# Designing a minibinder for S-adenosylmethionine decarboxylase proenzyme

The target is S-adenosylmethionine decarboxylase proenzyme from an unclassified Paenibacillus.

Target sequence: MQYSTFGRHTVVDVWGVDSSFLDNVDFLQLIMVNAAEKSSATVLSVIHKKFIPSGCSILVLLSESHLSIHTYPEEDFAAIDCYTCGKRVDPKIAIDYLVDILKPQKMYTKTLVRGSNEIVVLD

Starting binder: QANARRRSEAEMIPILRKILEEKLRELRESGEDGSSSSVYTVDDIRKLLRNLEEQERALAQQQQ

This is the structural model for those sequences.
Amino acid sequence: MQYSTFGRHTVVDVWGVDSSFLDNVDFLQLIMVNAAEKSSATVLSVIHKKFIPSGCSILVLLSESHLSIHTYPEEDFAAIDCYTCGKRVDPKIAIDYLVDILKPQKMYTKTLVRGSNEIVVLD
Amino acid sequence: QANARRRSEAEMIPILRKILEEKLRELRESGEDGSSSSVYTVDDIRKLLRNLEEQERALAQQQQ
Repeated sequence: MQYSTFGRHTVVDVWGVDSSFLDNVDFLQLIMVNAAEKSSATVLSVIHKKFIPSGCSILVLLSESHLSIHTYPEEDFAAIDCYTCGKRVDPKIAIDYLVDILKPQKMYTKTLVRGSNEIVVLD
Repeated sequence: QANARRRSEAEMIPILRKILEEKLRELRESGEDGSSSSVYTVDDIRKLLRNLEEQERALAQQQQ
């Protein structure tokens, strides 16, 4: 049995991030693509939206599913999630890369295992 | 909260420059042998480096 519906979905809230970088879509997109590539995911396309007066959303479509970020520079906050199908690409690798760059003061994270009898929350 | 020290815009610039310079080197090396699967081109990274330099210059003017 080589195929499964197994996937890992990691969600992360990061607080206390420099607001100037959270409002810089070009740099965030670079870091997001780098994070995906470091996890050995294959980037298919990138979509972004810059909001008024501040903040942005970036969605990175992967062969393995997705990586996304939504920023709130006025709150020094971003919400990040990475979902990858299969066991080869671990979303934690992409998340760890981003967290290492952003250096938040606080972070909260959960990983969900999907594609079985139930959604399982890992700590 | 009590540890309110976070990276300022100025402190983030050298971190991002290092990342952009490393990416530029990787793209030039892999582009030579065709192994890169990155969505970024060399020119994309050069533009981002110029934008970062403009940001640094603007911060220096605020500190005068």

These binders were never made or assayed, so all structures and binding outcomes are computed predictions.

## Variant 1

Problem: Binder Asn3, early in the first helix, only grazes target Gln105. What does p.Asn3His do?

Solution: Predicted affinity holds steady, and the starting design remains the running best. Histidine merely brushes target Asp76 and Gln105, probably too lightly to matter. Binder Ile19 loses contact with target Ile101, at no evident cost.

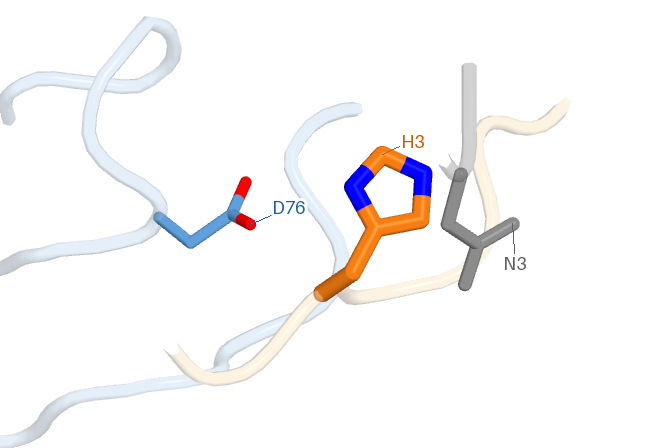
The p.Asn3His mutation near target Asp76, with the old side chain gray (overlaid on the new pose), the new one orange and target residues blue. These views use one predicted model apiece and draw its polar contacts as dashes; the text follows the consensus of the predictions, so the two can differ.

## Variant 2

Problem: Binder Tyr40, in a loop, packs against target Leu30 and Val33 and hydrogen-bonds to the backbone of Gln29 and Leu30. How does p.Tyr40Met fare?

Solution: Predicted affinity falls, and tyrosine stays. The variant cannot be placed reliably on the target. Methionine is hydrophobic but lacks the ring and hydroxyl that probably anchor this loop.

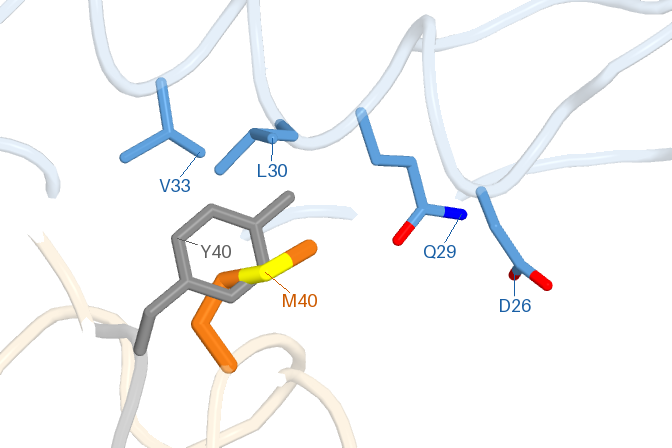
The p.Tyr40Met mutation with target Asp26, Gln29, Leu30 and Val33.

## Variant 3

Problem: Binder Lys23, in the first helix, hydrogen-bonds to target Asn34 and forms a salt bridge with Glu37. What follows from p.Lys23Leu?

Solution: The mutation is dropped because predicted affinity falls. No dependable pose emerges, plausibly because leucine can neither donate a side-chain hydrogen bond nor pair with a carboxylate.

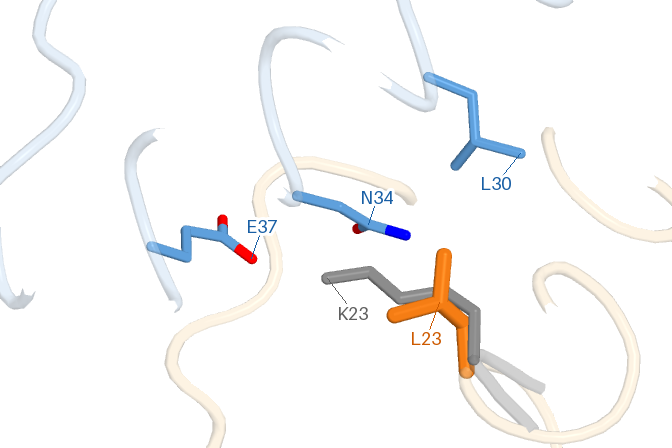
The p.Lys23Leu variant overlaid on the earlier pose, with target Leu30, Asn34 and Glu37.

## Variant 4

Problem: Binder Ile19, in the first helix, rests against target Ile101. What is the effect of p.Ile19Leu?

Solution: Predicted affinity rises sharply, making this variant the running best. Leu19 packs against target Phe27, while binder Met12 gains contacts with target Asn24 and Phe27. Leucine branches farther from the backbone than isoleucine and suits helices better, which may let the whole helix settle onto this hydrophobic surface.

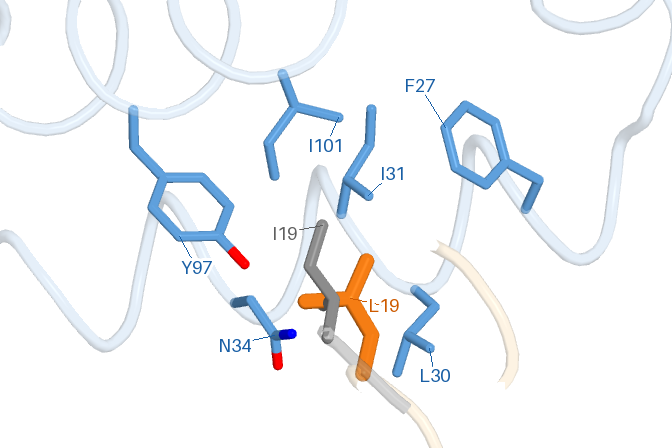
The p.Ile19Leu mutation with target Phe27, Leu30, Tyr97 and Ile101 among the surrounding residues.

## Variant 5

Problem: In the running best, binder Tyr40 hydrogen-bonds to target Gln29 and the Leu30 backbone, and lies against Leu30 and Val33. What happens with p.Tyr40Ile?

Solution: Predicted affinity falls steeply, so Tyr40 is retained. The binder's placement becomes uncertain. As with methionine, hydrophobicity alone seems unable to replace tyrosine's flat ring and hydrogen bonding.

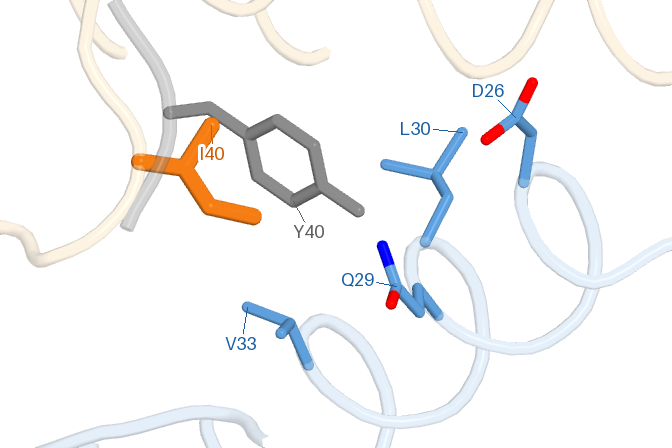
The p.Tyr40Ile mutation beside target Gln29, Leu30 and Val33.

## Variant 6

Problem: Binder Ser8, in the first helix, skims target Ser20; binder Leu19 meets target Phe27; and binder Tyr40 engages target Gln29, Leu30 and Val33. How do p.Ser8Val, p.Leu19Tyr and p.Tyr40Ile perform together?

Solution: All are discarded after a large fall in predicted affinity. There is no trustworthy pose to inspect. Since p.Tyr40Ile causes a large fall alone, it could explain this one, leaving the other mutations' effects unknown.

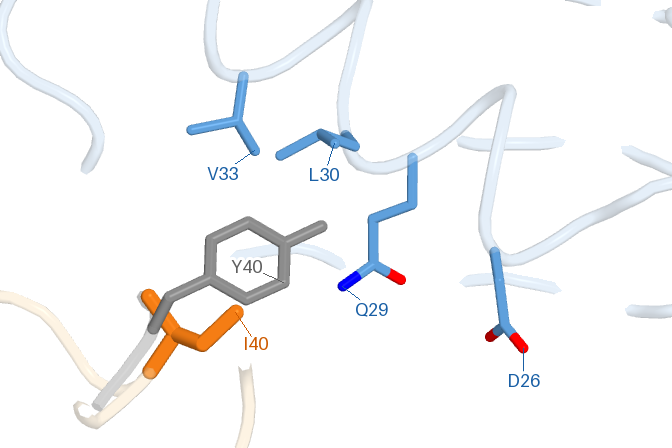
The p.Tyr40Ile mutation in this variant, overlaid on the earlier pose with target Gln29, Leu30 and Val33.

## Variant 7

Problem: Binder Ser8 lightly touches target Ser20, binder Met12 packs against target Ser20, Phe21, Asn24 and Phe27, and binder Leu20 contacts target Leu30. What do p.Ser8Lys, p.Met12Trp and p.Leu20Phe do to this face of the first helix?

Solution: Predicted affinity falls a long way, and the running best stands. Binder Phe20 still meets target Leu30, and binder Lys8 and Trp12 lean on target Ser20, but methionine's other contacts disappear. Rigid tryptophan may fit poorly where a flexible chain lay, although no mutation is isolated here.

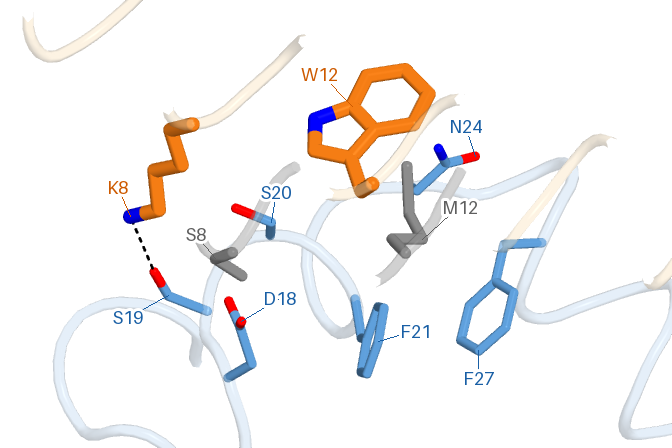
The p.Met12Trp and p.Ser8Lys mutations with target Ser20, Phe21, Asn24 and Phe27.

## Variant 8

Problem: Binder Ser8 makes only glancing contact with target Ser20. Where does p.Ser8His lead?

Solution: Predicted affinity falls, and serine is kept. His8 hydrogen-bonds to target Asp18 and, through backbone, to Ser20, while binder Arg5 gains a salt bridge with target Asp23. However, binder Met12 loses target Phe27. The larger residue may shift the helix, sacrificing packing worth more than the new polar bonds.

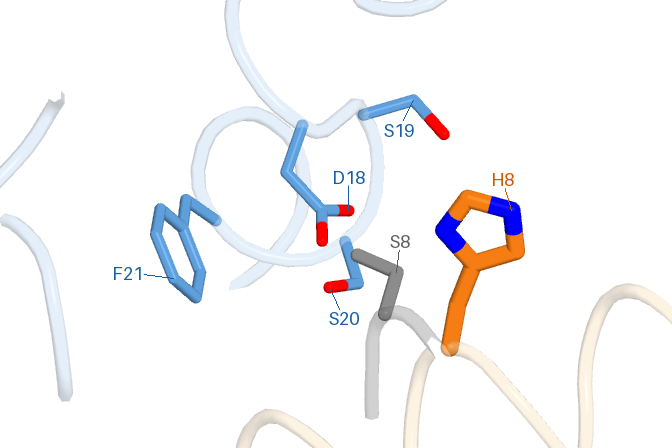
The p.Ser8His mutation with target Asp18, Ser19, Ser20 and Phe21.

## Variant 9

Problem: Binder Leu16, midway along the first helix, lies against target Phe27. What comes of p.Leu16His?

Solution: Predicted affinity rises, and this becomes the running best. His16 keeps the contact with target Phe27 and adds one with Asp26. A ring that is both flat and polar may suit this boundary between aromatic and acidic residues.

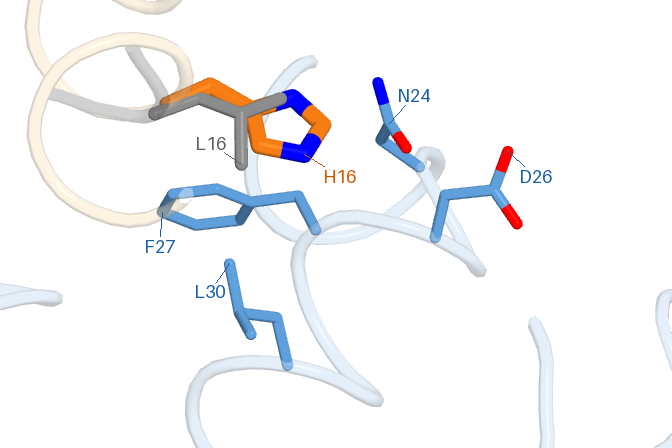
The p.Leu16His mutation with target Asn24, Asp26, Phe27 and Leu30.

## Variant 10

Problem: Binder Glu11, in the first helix, sits near the like-charged target Asp18. Binder Lys47 and Asn51, in the second helix, have no lasting target contacts. How do p.Glu11Arg, p.Lys47Gln and p.Asn51Glu fare together?

Solution: With a rise in predicted affinity, all three join the running best. Arg11 forms a salt bridge with target Asp18, and binder Ser8 gains a hydrogen bond to the target's Ser20 backbone. Gln47 stays clear of the target, while Glu51 brings negative charge near target Asp26. Turning repulsion into attraction at position 11 is a plausible explanation, but that mutation is never tried alone.

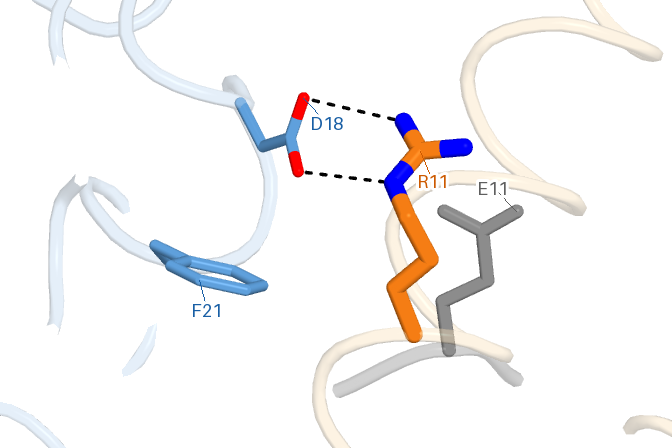
The p.Glu11Arg mutation with target Asp18 and Phe21.

## Variant 11

Problem: Binder Lys23 now packs against target Leu30 as well as bonding to Asn34 and Glu37. What does p.Lys23Arg change?

Solution: Predicted affinity stays level, so lysine remains. Arginine preserves the hydrogen bond and salt bridge, and binder Leu19 takes up the contact with target Leu30 that position 23 loses. Considering leucine's earlier result, this site seems to need a long, positive hydrogen-bond donor.

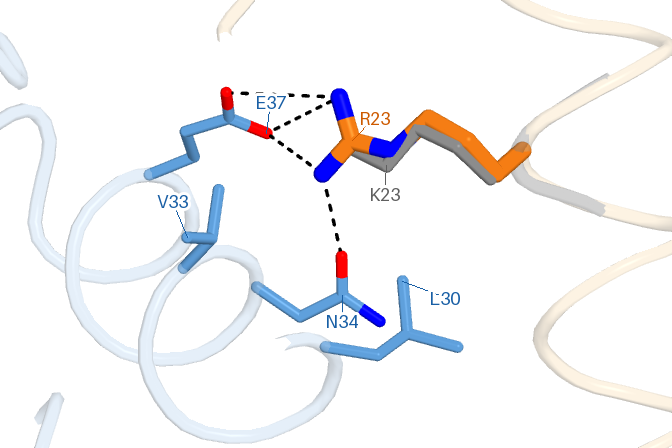
The p.Lys23Arg mutation with target Leu30, Val33, Asn34 and Glu37.

## Variant 12

Problem: Binder Arg7, in the first helix, has no persistent target partner. What is the result of p.Arg7Lys?

Solution: There is no appreciable shift in predicted affinity, and the running best stands. Lysine also stays off the target and preserves the charge, so the interface probably feels little difference.

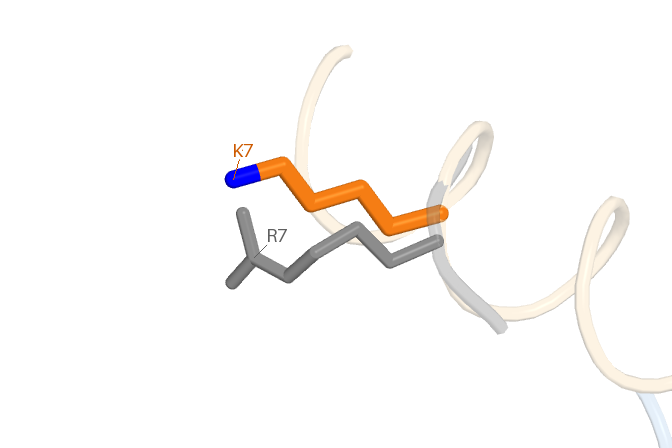
The p.Arg7Lys mutation, with no target residue close enough to draw.

## Variant 13

Problem: Binder Arg5, early in the first helix, brushes target Ser20 and Asp23. How does p.Arg5Lys compare?

Solution: Arginine stays, as predicted affinity is about the same. Lysine grazes only target Ser20, suggesting that the faint contact with Asp23 contributes little.

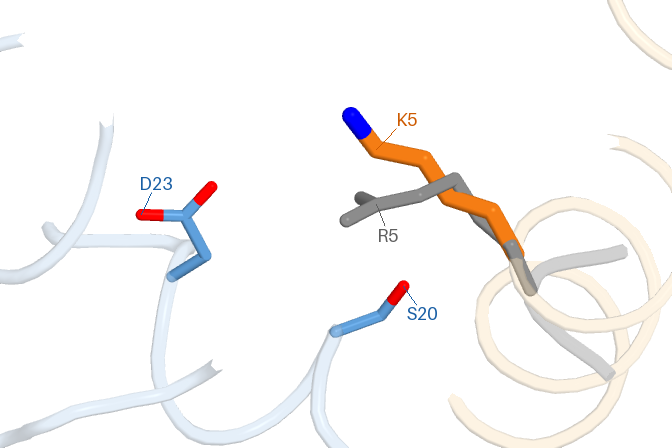
The p.Arg5Lys mutation with target Ser20 and Asp23.

## Variant 14

Problem: Binder Glu32, at the end of the first helix, makes no steady contact with the target. What does p.Glu32Asp do?

Solution: Predicted affinity hardly moves, and the mutation is not adopted. Aspartate likewise finds no partner, so shortening this acidic side chain probably leaves the interface untouched.

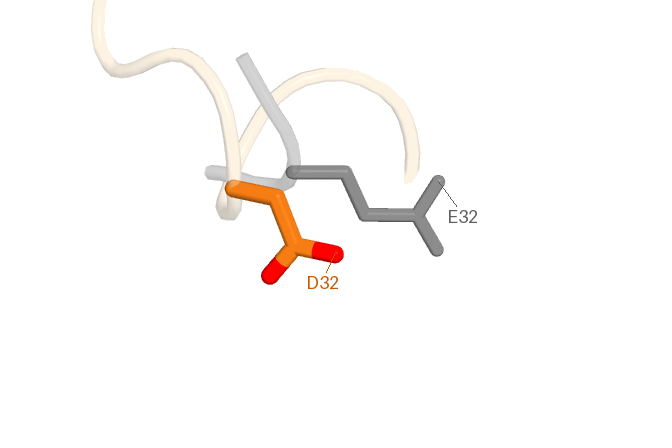
The p.Glu32Asp mutation, with no target residue within drawing range.

## Variant 15

Problem: Binder Glu21, in the first helix, and Val42 and Gln62, in the second, all lack stable target contacts. What follows from combining p.Glu21Asn, p.Val42Ile and p.Gln62Met?

Solution: The variant roughly matches the running best in predicted affinity and does not replace it. None of the new side chains engages the target, which likely explains the tolerance.

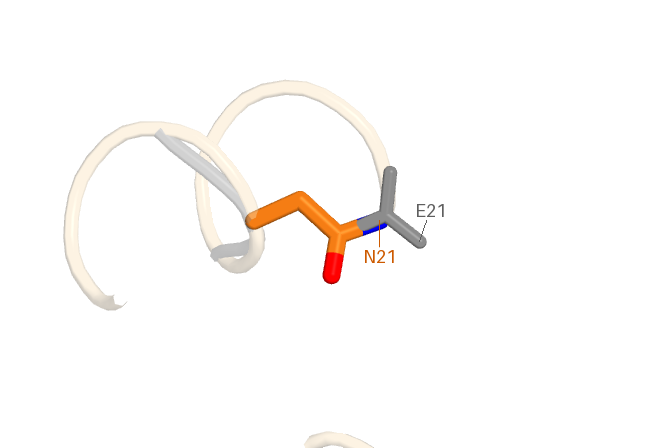
The p.Glu21Asn mutation, with no target residue near enough to show.

## Variant 16

Problem: Binder Glu26, in the first helix, lies close to the similarly charged target Glu37. What is the effect of p.Glu26Ala?

Solution: Predicted affinity is essentially unchanged, and glutamate stays. Alanine removes the like-charge pairing but makes no lasting contact. The repulsion may be weak, perhaps softened by water or by binder Lys23.

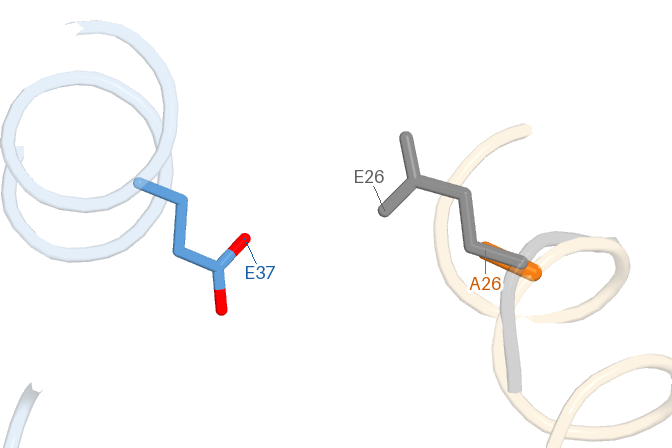
The p.Glu26Ala mutation with target Glu37.

## The final design and what the target wants

Variant 10 is the overall best, carrying p.Glu11Arg, p.Leu16His, p.Ile19Leu, p.Lys47Gln and p.Asn51Glu. Its predicted affinity is far above the starting design's, and its interface is modelled with confidence.

Final binder: QANARRRSEARMIPIHRKLLEEKLRELRESGEDGSSSSVYTVDDIRQLLRELEEQERALAQQQQ

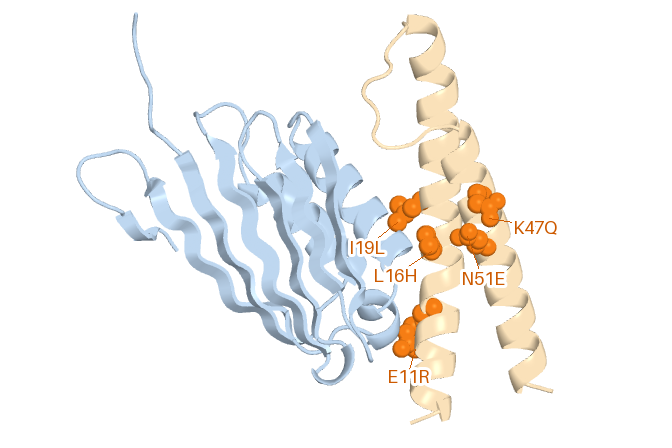
The final complex, with the target pale blue, the binder pale orange and side chains that differ from the start as orange spheres.

The predictions favor aliphatic side chains along the binder's first helix. Met12 and Ile15 cover target Phe21 and Phe27, Leu20 meets target Leu30, and Leu19, clearly preferred to isoleucine, rests on target Ile101 in the final model. Binder His16 suits the polar edge at target Asp26 and Phe27.

Around this core, they favor small Ser8 beside target Ser20, lysine or arginine at binder position 23 for target Asn34 and Glu37, and probably Arg11 opposite target Asp18. In the binder's loop, Tyr40 supplies a ring and hydrogen bonds at target Gln29, Leu30 and Val33, while Val39 adds packing.

They argue against purely hydrophobic replacements at binder positions 23 and 40, histidine at 8, and enlarging 8, 12 and 20 together. Mild changes away from the interface offer little predicted gain.